# Designing a nanobody against a DUF1844 domain-containing protein

Target, a DUF1844 domain-containing protein from Nitrospirota: MAESDAAHQAPAFPVTFSSFVISLGSSSLMLMGEKLDPQQQAVPVNLPQAKEIIDLLSVLEEKTKGNLTSEEQTVLRDMLYALRMKYVSLSSGK

Starting nanobody and first reference, numbered sequentially: QVQLQESGGGLVAAGGSLRLSCAASGNLFGIVFMGWYRQAPGKERELVASILSRGETNYADSVKGRFTISRDNAKNTVYLAMASLKPEDTAVYYCAATELILSRSGGSYVKLYDYWGQGTQVTVSS

Predicted structure:
Amino acid sequence: MAESDAAHQAPAFPVTFSSFVISLGSSSLMLMGEKLDPQQQAVPVNLPQAKEIIDLLSVLEEKTKGNLTSEEQTVLRDMLYALRMKYVSLSSGK
Amino acid sequence: QVQLQESGGGLVAAGGSLRLSCAASGNLFGIVFMGWYRQAPGKERELVASILSRGETNYADSVKGRFTISRDNAKNTVYLAMASLKPEDTAVYYCAATELILSRSGGSYVKLYDYWGQGTQVTVSS
């Protein structure tokens, strides 16, 4: 038996719940002006799309309640907190 | 920890092609950005190509249309295919990766940490 998930298009490197949350959250951060590297050209800010990702992660939190390891729950909770804090800051003009 | 190992550098004639490899190992779930940098003698290190965890790629203007960054998920390897090489492309090429770390303390909820390979020499002769 061979599990060949690598034969399909997937997020970079390991495909786990935590890596998916980190990957998706990083996309929202970039839409809110974060650079993942100092020389990276900034993506134009798009608050509606950034919020859409926050909403998707919030749905995941609800749908996975009671089914996450402690590590997975911490990653998801901390990511949502970081994204919501940044979103509120930008939407308030600060 | 993340370790990056480059390979595939060498001497190539102008107009030729070369493919660099960057094998990544360690705990990669937090890696959100990988890139190839280069540093020519007497110059600052510059980003030439990048790939995001979700697959989006970007290139420096000087290499657009000639260089292609790609990823082999099965091997945890990122490649830089370099075509139509010019003497100006002569440099040490470094693989770099950025880890996103979540923290609830210290007033910052996201921190970015960089990892670097040791570099591989590319020399393009005229």

Every structure and outcome here is a computed prediction, with no binding measured.

## Candidate 1

Would R54H with L112M likely compromise the binder's hold on the target?

Result: Unlikely; the hold probably stays the same, and the reference stands. In CDR2, His54 only grazes target Ser23, where arginine packed, while Met112 in CDR3 preserves the hydrophobic contact with target Leu36.

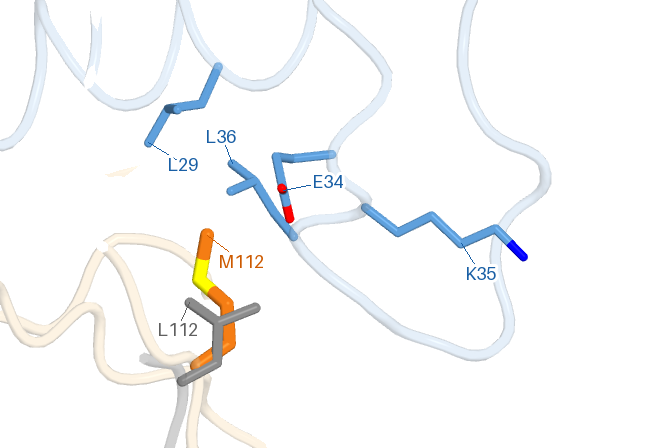
L112M near target Glu34 and Leu36, with the old side chain gray, the new one orange and target residues blue. In every panel, a dashed line is a polar contact in that particular model; the discussion ignores those that don't recur across predictions.

## Candidate 2

Would L102R with L112F make a stronger or a weaker binder?

Result: Far weaker, by prediction, and the binder cannot be placed reliably. In the reference, CDR3's Leu102 lies against target helix residues Ile22, Val75, Asp78 and Met79. This largely nonpolar patch may reject a charged arginine, though the bulkier binder Phe112 could contribute.

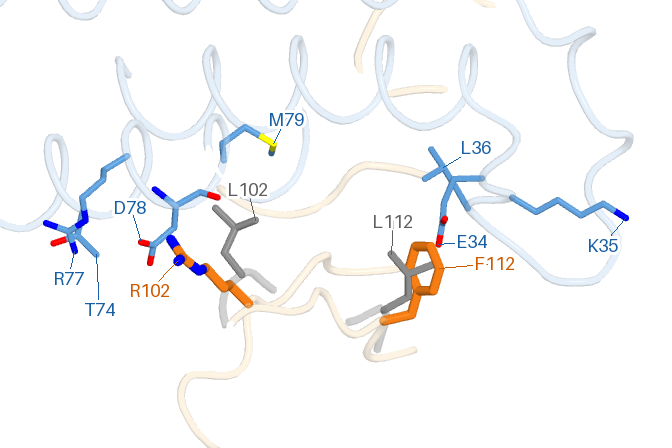
L102R and L112F overlaid on the reference pose, near target Leu36, Asp78 and Met79.

## Candidate 3

How does predicted affinity respond to F33Y, L102H and R104E?

Result: It falls sharply, leaving the binding arrangement uncertain. The changes make position 102 more polar, add a hydroxyl to the CDR1 ring beside target Leu36, and put an acid where binder Arg104 formed a salt bridge with target Asp78. Any could be costly.

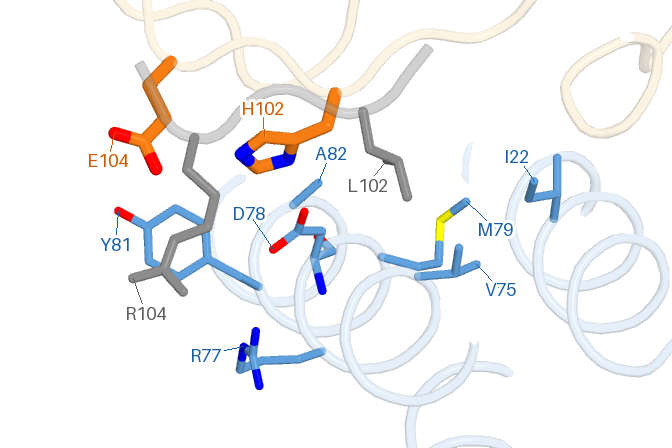
L102H and R104E with target Ile22, Arg77, Asp78 and Met79.

## Candidate 4

What is the expected binding outcome of F33V, Y109G and L112T?

Result: A reduction. Glycine removes the CDR3 ring that covered target Tyr81, Ala82 and Met85. Binder Val33 and Thr112 scarcely reach target Leu36, whose backbone also loses its hydrogen bond with binder Thr98. The smaller side chains probably surrender too much packing.

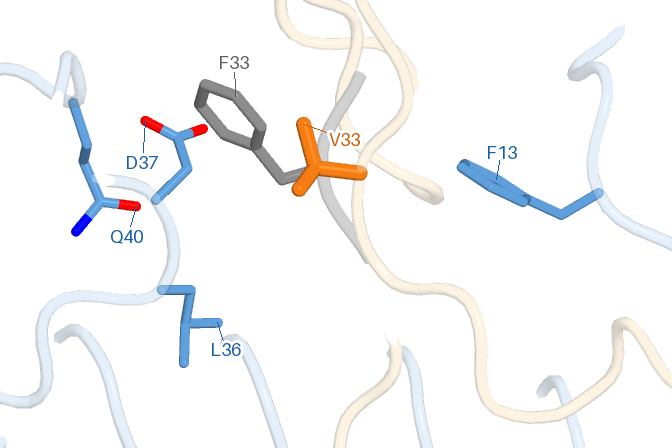
F33V with target Phe13, Leu36 and Asp37.

## Candidate 5

What are M34V and R54L likely to do to binding?

Result: Likely enhance it, and this becomes the reference. Where arginine packed only against target Ser23, leucine also reaches Phe20 and Leu24, suggesting that this helix face suits a hydrophobic partner. In CDR1, Val34 gives up methionine's contact with target Phe13, while framework Arg45 gains a hydrogen bond to target Gln39. Neither change is tested alone.

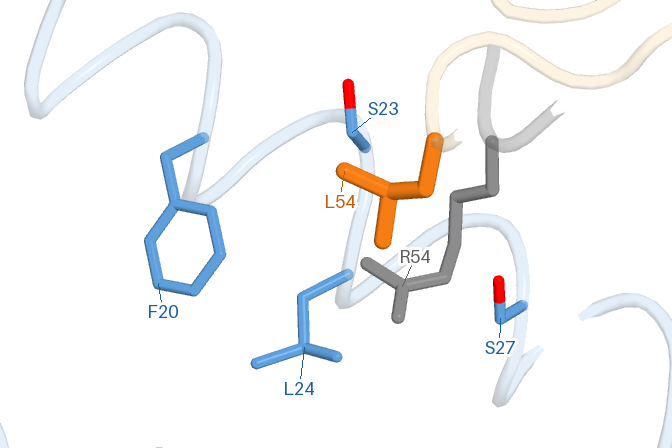
R54L with target Phe20, Ser23 and Leu24.

## Candidate 6

Would L102Y with L112H likely compromise the binder's hold?

Result: Yes, likely severely. Binder Tyr102 keeps target Asp78 and Met79 but loses Ile22 and Val75, perhaps because its ring cannot settle where leucine does. A new hydrogen bond from binder His112 to target Glu34 does not rescue the candidate.

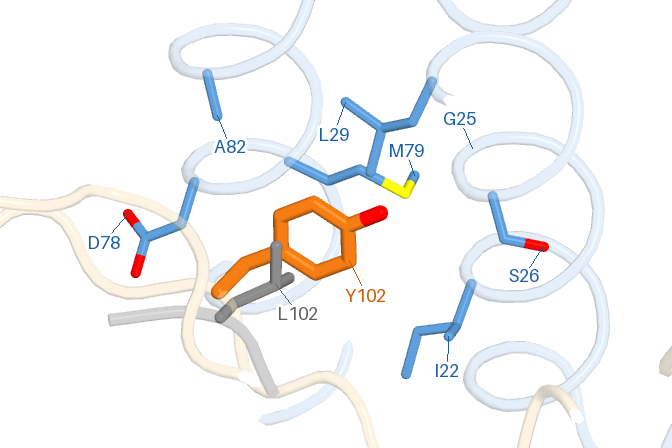
L102Y with target Ile22, Asp78 and Met79.

## Candidate 7

Would L102F with V110M make a stronger or a weaker binder?

Result: Much weaker, the prediction suggests. Like tyrosine, binder Phe102 loses target Ile22 and Val75. Both new side chains reach target Ala82, and binder Met110 retains target Leu29. Hydrophobicity alone seems insufficient at position 102, where shape probably matters too.

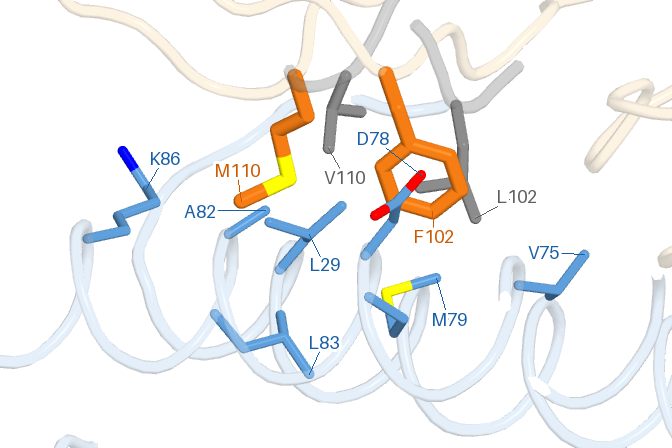
L102F and V110M with target Leu29, Met79 and Ala82.

## Candidate 8

How does predicted affinity respond to F33I, L100Y and L102M?

Result: It drops steeply, and no dependable complex emerges. Tyrosine may crowd the spot where binder Leu100 meets target Ile22 and Ser26, and isoleucine removes the ring lying along target Leu36, Asp37 and Pro38. Methionine's share is unclear.

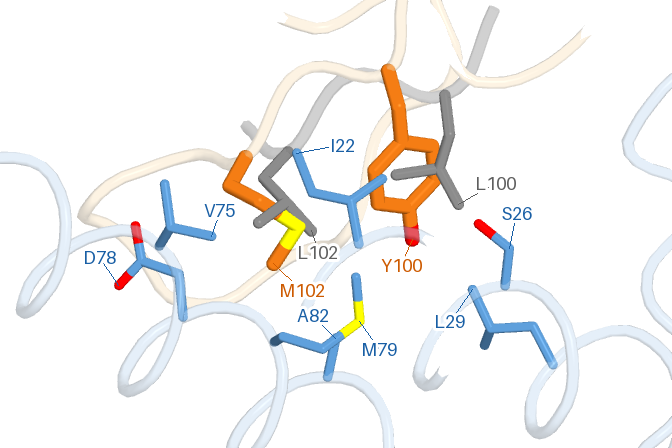
L100Y and L102M with target Ile22, Ser26 and Met79.

## Candidate 9

What is the expected binding outcome of S108P, V110I and D114K?

Result: An improvement, and all three CDR3 changes enter the reference. Binder Asp114 rested against target Pro38; lysine instead forms a salt bridge with neighboring Asp37, plausibly a better charge match for this loop. Binder Ile110 keeps target Leu29 and adds Ala82. Position 108 makes no lasting contact before or after, though proline might stiffen CDR3.

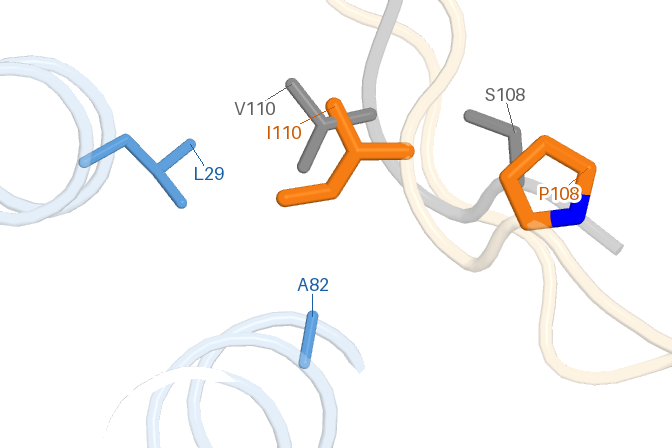
V110I and S108P with target Leu29 and Ala82.

## Candidate 10

What are N58S and S105R likely to do to binding?

Result: Likely nothing, so neither is kept. Binder Asn58 only brushed target Gln41, and serine has no stable partner. Position 105 engages the target with neither side chain, so both sites appear peripheral.

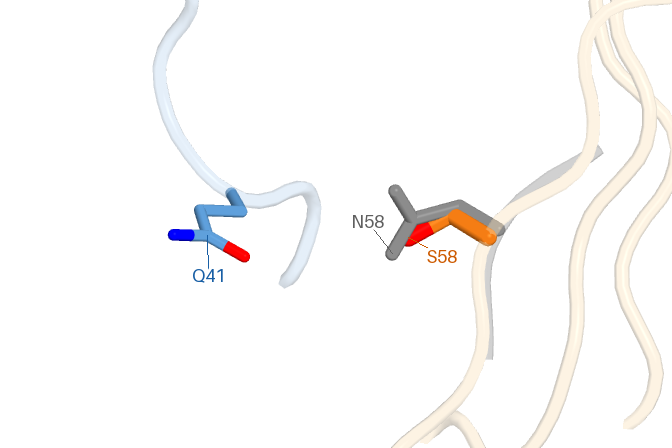
N58S with target Gln41.

## Candidate 11

Would F33I, T98F and L102M likely compromise the binder's hold?

Result: Yes, probably badly, with no trustworthy placement of the binder. Phenylalanine lacks the hydroxyl that binder Thr98 can offer the backbone of target Leu36. F33I and L102M also appear in candidate 8, which casts suspicion on them without isolating either.

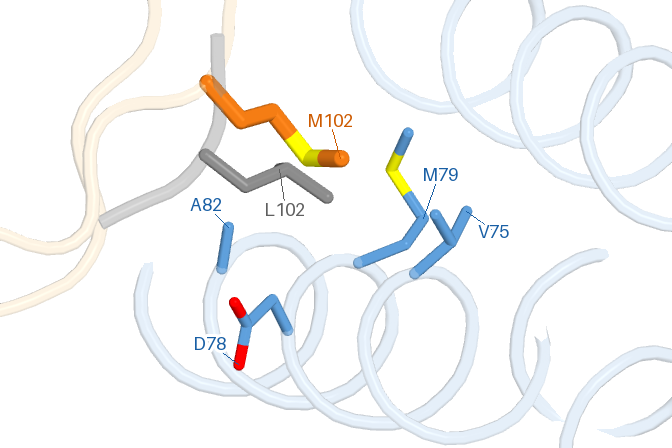
L102M with target Val75, Asp78 and Met79.

## Candidate 12

Would G30N with L52K make a stronger or a weaker binder?

Result: Weaker, as modelled. Binder Asn30 meets target Ile22 more fully than glycine did, but neighboring binder Phe29 loses target Ser18 and Ile22. In CDR2, Lys52 keeps target Met30 and adds Leu36, although these nonpolar partners probably suit its charge poorly.

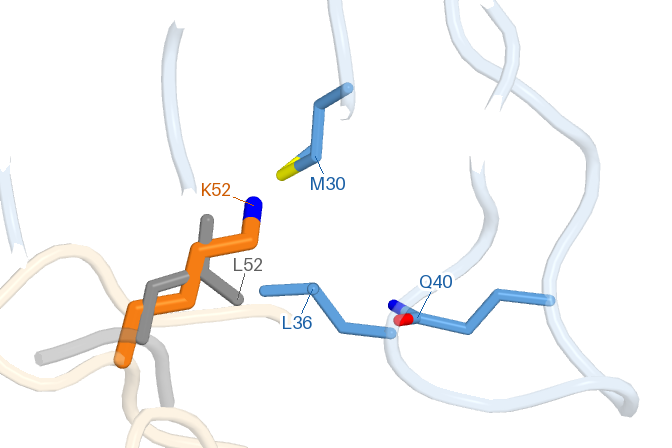
L52K with target Met30, Leu36 and Gln40.

## Candidate 13

How does predicted affinity respond to F29I and L102P?

Result: It rises, making this the reference. In CDR1, Ile29 keeps target Ser18 and trades Ile22 for Pro14 and Ser19. Binder Pro102 and Val32 now meet target Ile22, with proline retaining target Asp78 and Met79 but releasing Val75. Its compact ring may steady CDR3 in a fitting shape, though either change could drive the gain. The improvement comes despite binder Arg104 losing its salt bridge.

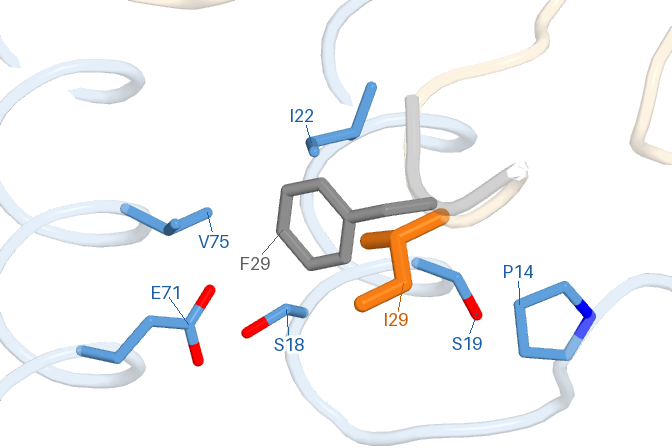
F29I with target Pro14, Ser18, Ser19 and Ile22.

## Candidate 14

What is the expected binding outcome of G30P, S53F and P102T?

Result: A reduction. In CDR2, Phe53 lies against target Val15, Ser19 and Ser23 but forfeits serine's hydrogen bond to Ser23. Binder Thr102 loses target Ile22, which binder Pro30, like glycine, only skims. The added packing apparently fails to cover these losses.

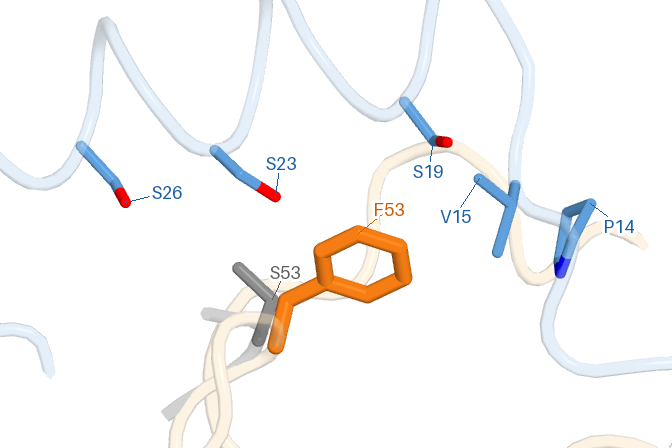
S53F with target Val15, Ser19 and Ser23.

## Candidate 15

What are L100N and P102N likely to do to binding?

Result: Likely diminish it greatly. Binder Asn100 swaps packing against target Ile22 and Ser26 for a hydrogen bond to Ser26, and binder Asn102 finds no consistent partner. The nanobody shifts, and its Tyr109 leaves target Tyr81, Ala82 and Met85. Nonpolar side chains here seem to anchor CDR3.

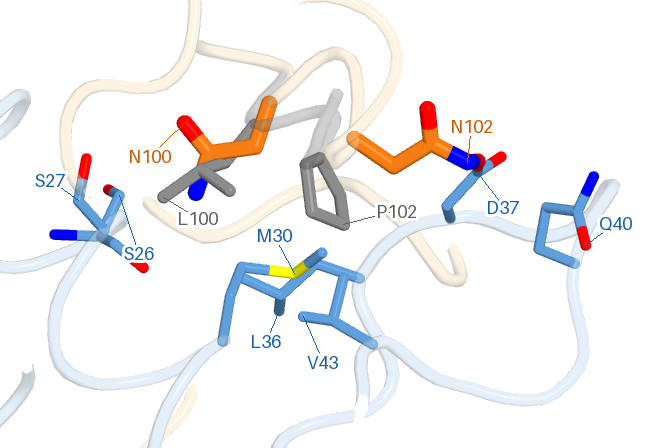
L100N and P102N, with the reference binder overlaid on the candidate's pose, near target Ser26, Met30 and Leu36.

## Candidate 16

Would G30Y with Y109F likely compromise the binder's hold?

Result: Unlikely; the hold is probably unchanged, and the reference stays. Binder Phe109 still covers target Tyr81, Ala82 and Met85, suggesting the hydroxyl is dispensable. Binder Tyr30 gains packing with target Ile22 and Val75, perhaps offset by binder Leu100 losing target Ile22.

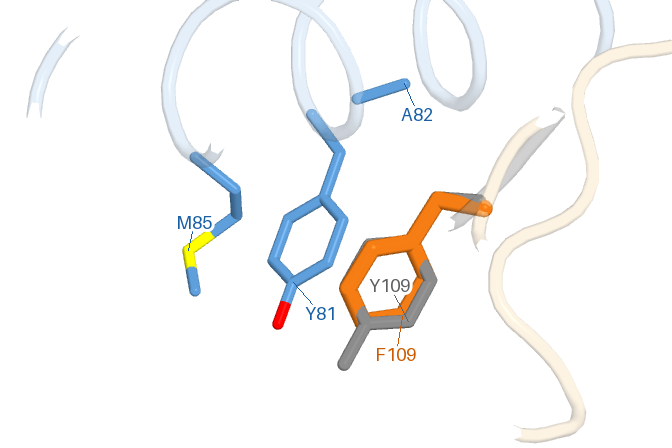
Y109F with target Tyr81, Ala82 and Met85.

## Candidate 17

Would F33L with S53Q make a stronger or a weaker binder?

Result: Weaker, according to the prediction. Binder Leu33 holds target Leu36 but misses Asp37 and Gln40, which the broader ring reached. Binder Gln53 touches target Ser23 without serine's hydrogen bond. Either loss could matter.

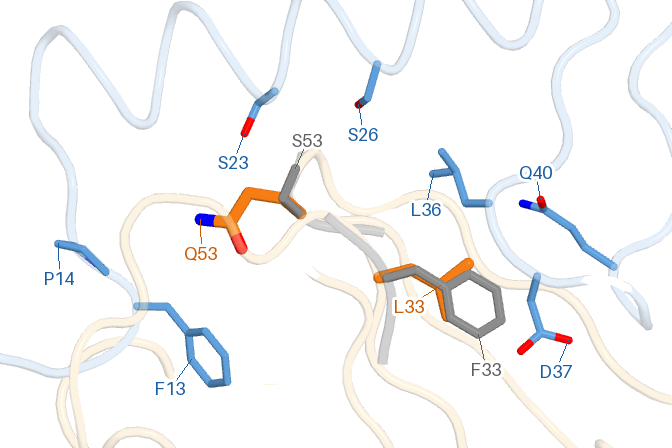
F33L and S53Q with target Ser23, Leu36, Asp37 and Gln40.

## Candidate 18

How does predicted affinity respond to P102F and I110K?

Result: It falls. Binder Phe102 exchanges target Ile22 for Ala82, and binder Val32 also loses target Ile22. Salt bridges form from binder Lys110 to target Glu34 and from binder Arg104 to target Asp78, but apparently cannot compensate.

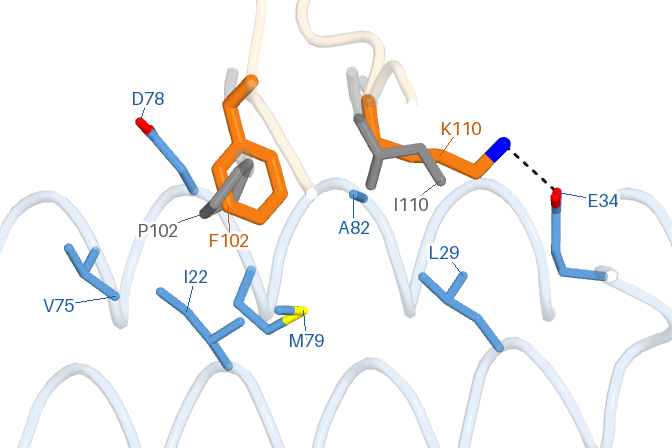
P102F and I110K with target Ile22, Glu34, Asp78 and Ala82.

## What the target wants from a binder

The best design is candidate 13, which carries F29I, M34V, R54L, L102P, S108P, V110I and D114K and is predicted to bind far better than the start, with a confidently modelled interface.

Its sequence: QVQLQESGGGLVAAGGSLRLSCAASGNLIGIVFVGWYRQAPGKERELVASILSLGETNYADSVKGRFTISRDNAKNTVYLAMASLKPEDTAVYYCAATELIPSRSGGPYIKLYKYWGQGTQVTVSS

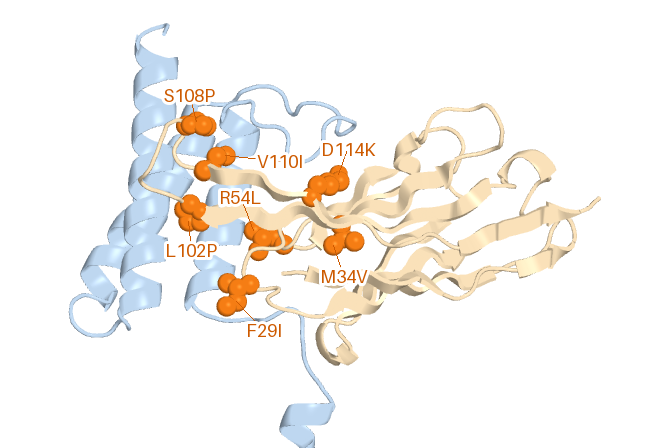
The final complex, with the target pale blue, the binder pale orange and side chains that differ from the start as orange spheres.

Against the target's helices, the predictions favor nonpolar binder residues: Leu100 on target Ile22 and Ser26, proline or leucine at 102 beside target Met79, and an aromatic ring at 109 over target Tyr81, Ala82 and Met85. Binder Ile29, Leu52, Leu54 and Ile110 extend this surface, while binder Ser53 hydrogen-bonds to target Ser23.

Along the target's Leu36–Gln40 loop, they favor binder Phe33 for packing, Thr98 for a hydrogen bond to the backbone, and Lys114 for a positive charge beside target Asp37.

They disfavor aromatic, polar or long side chains at binder position 102, replacing Phe33 or Leu100, enlarging Ser53, and adding charge at 52. Because changes always come in groups, these preferences remain inferences.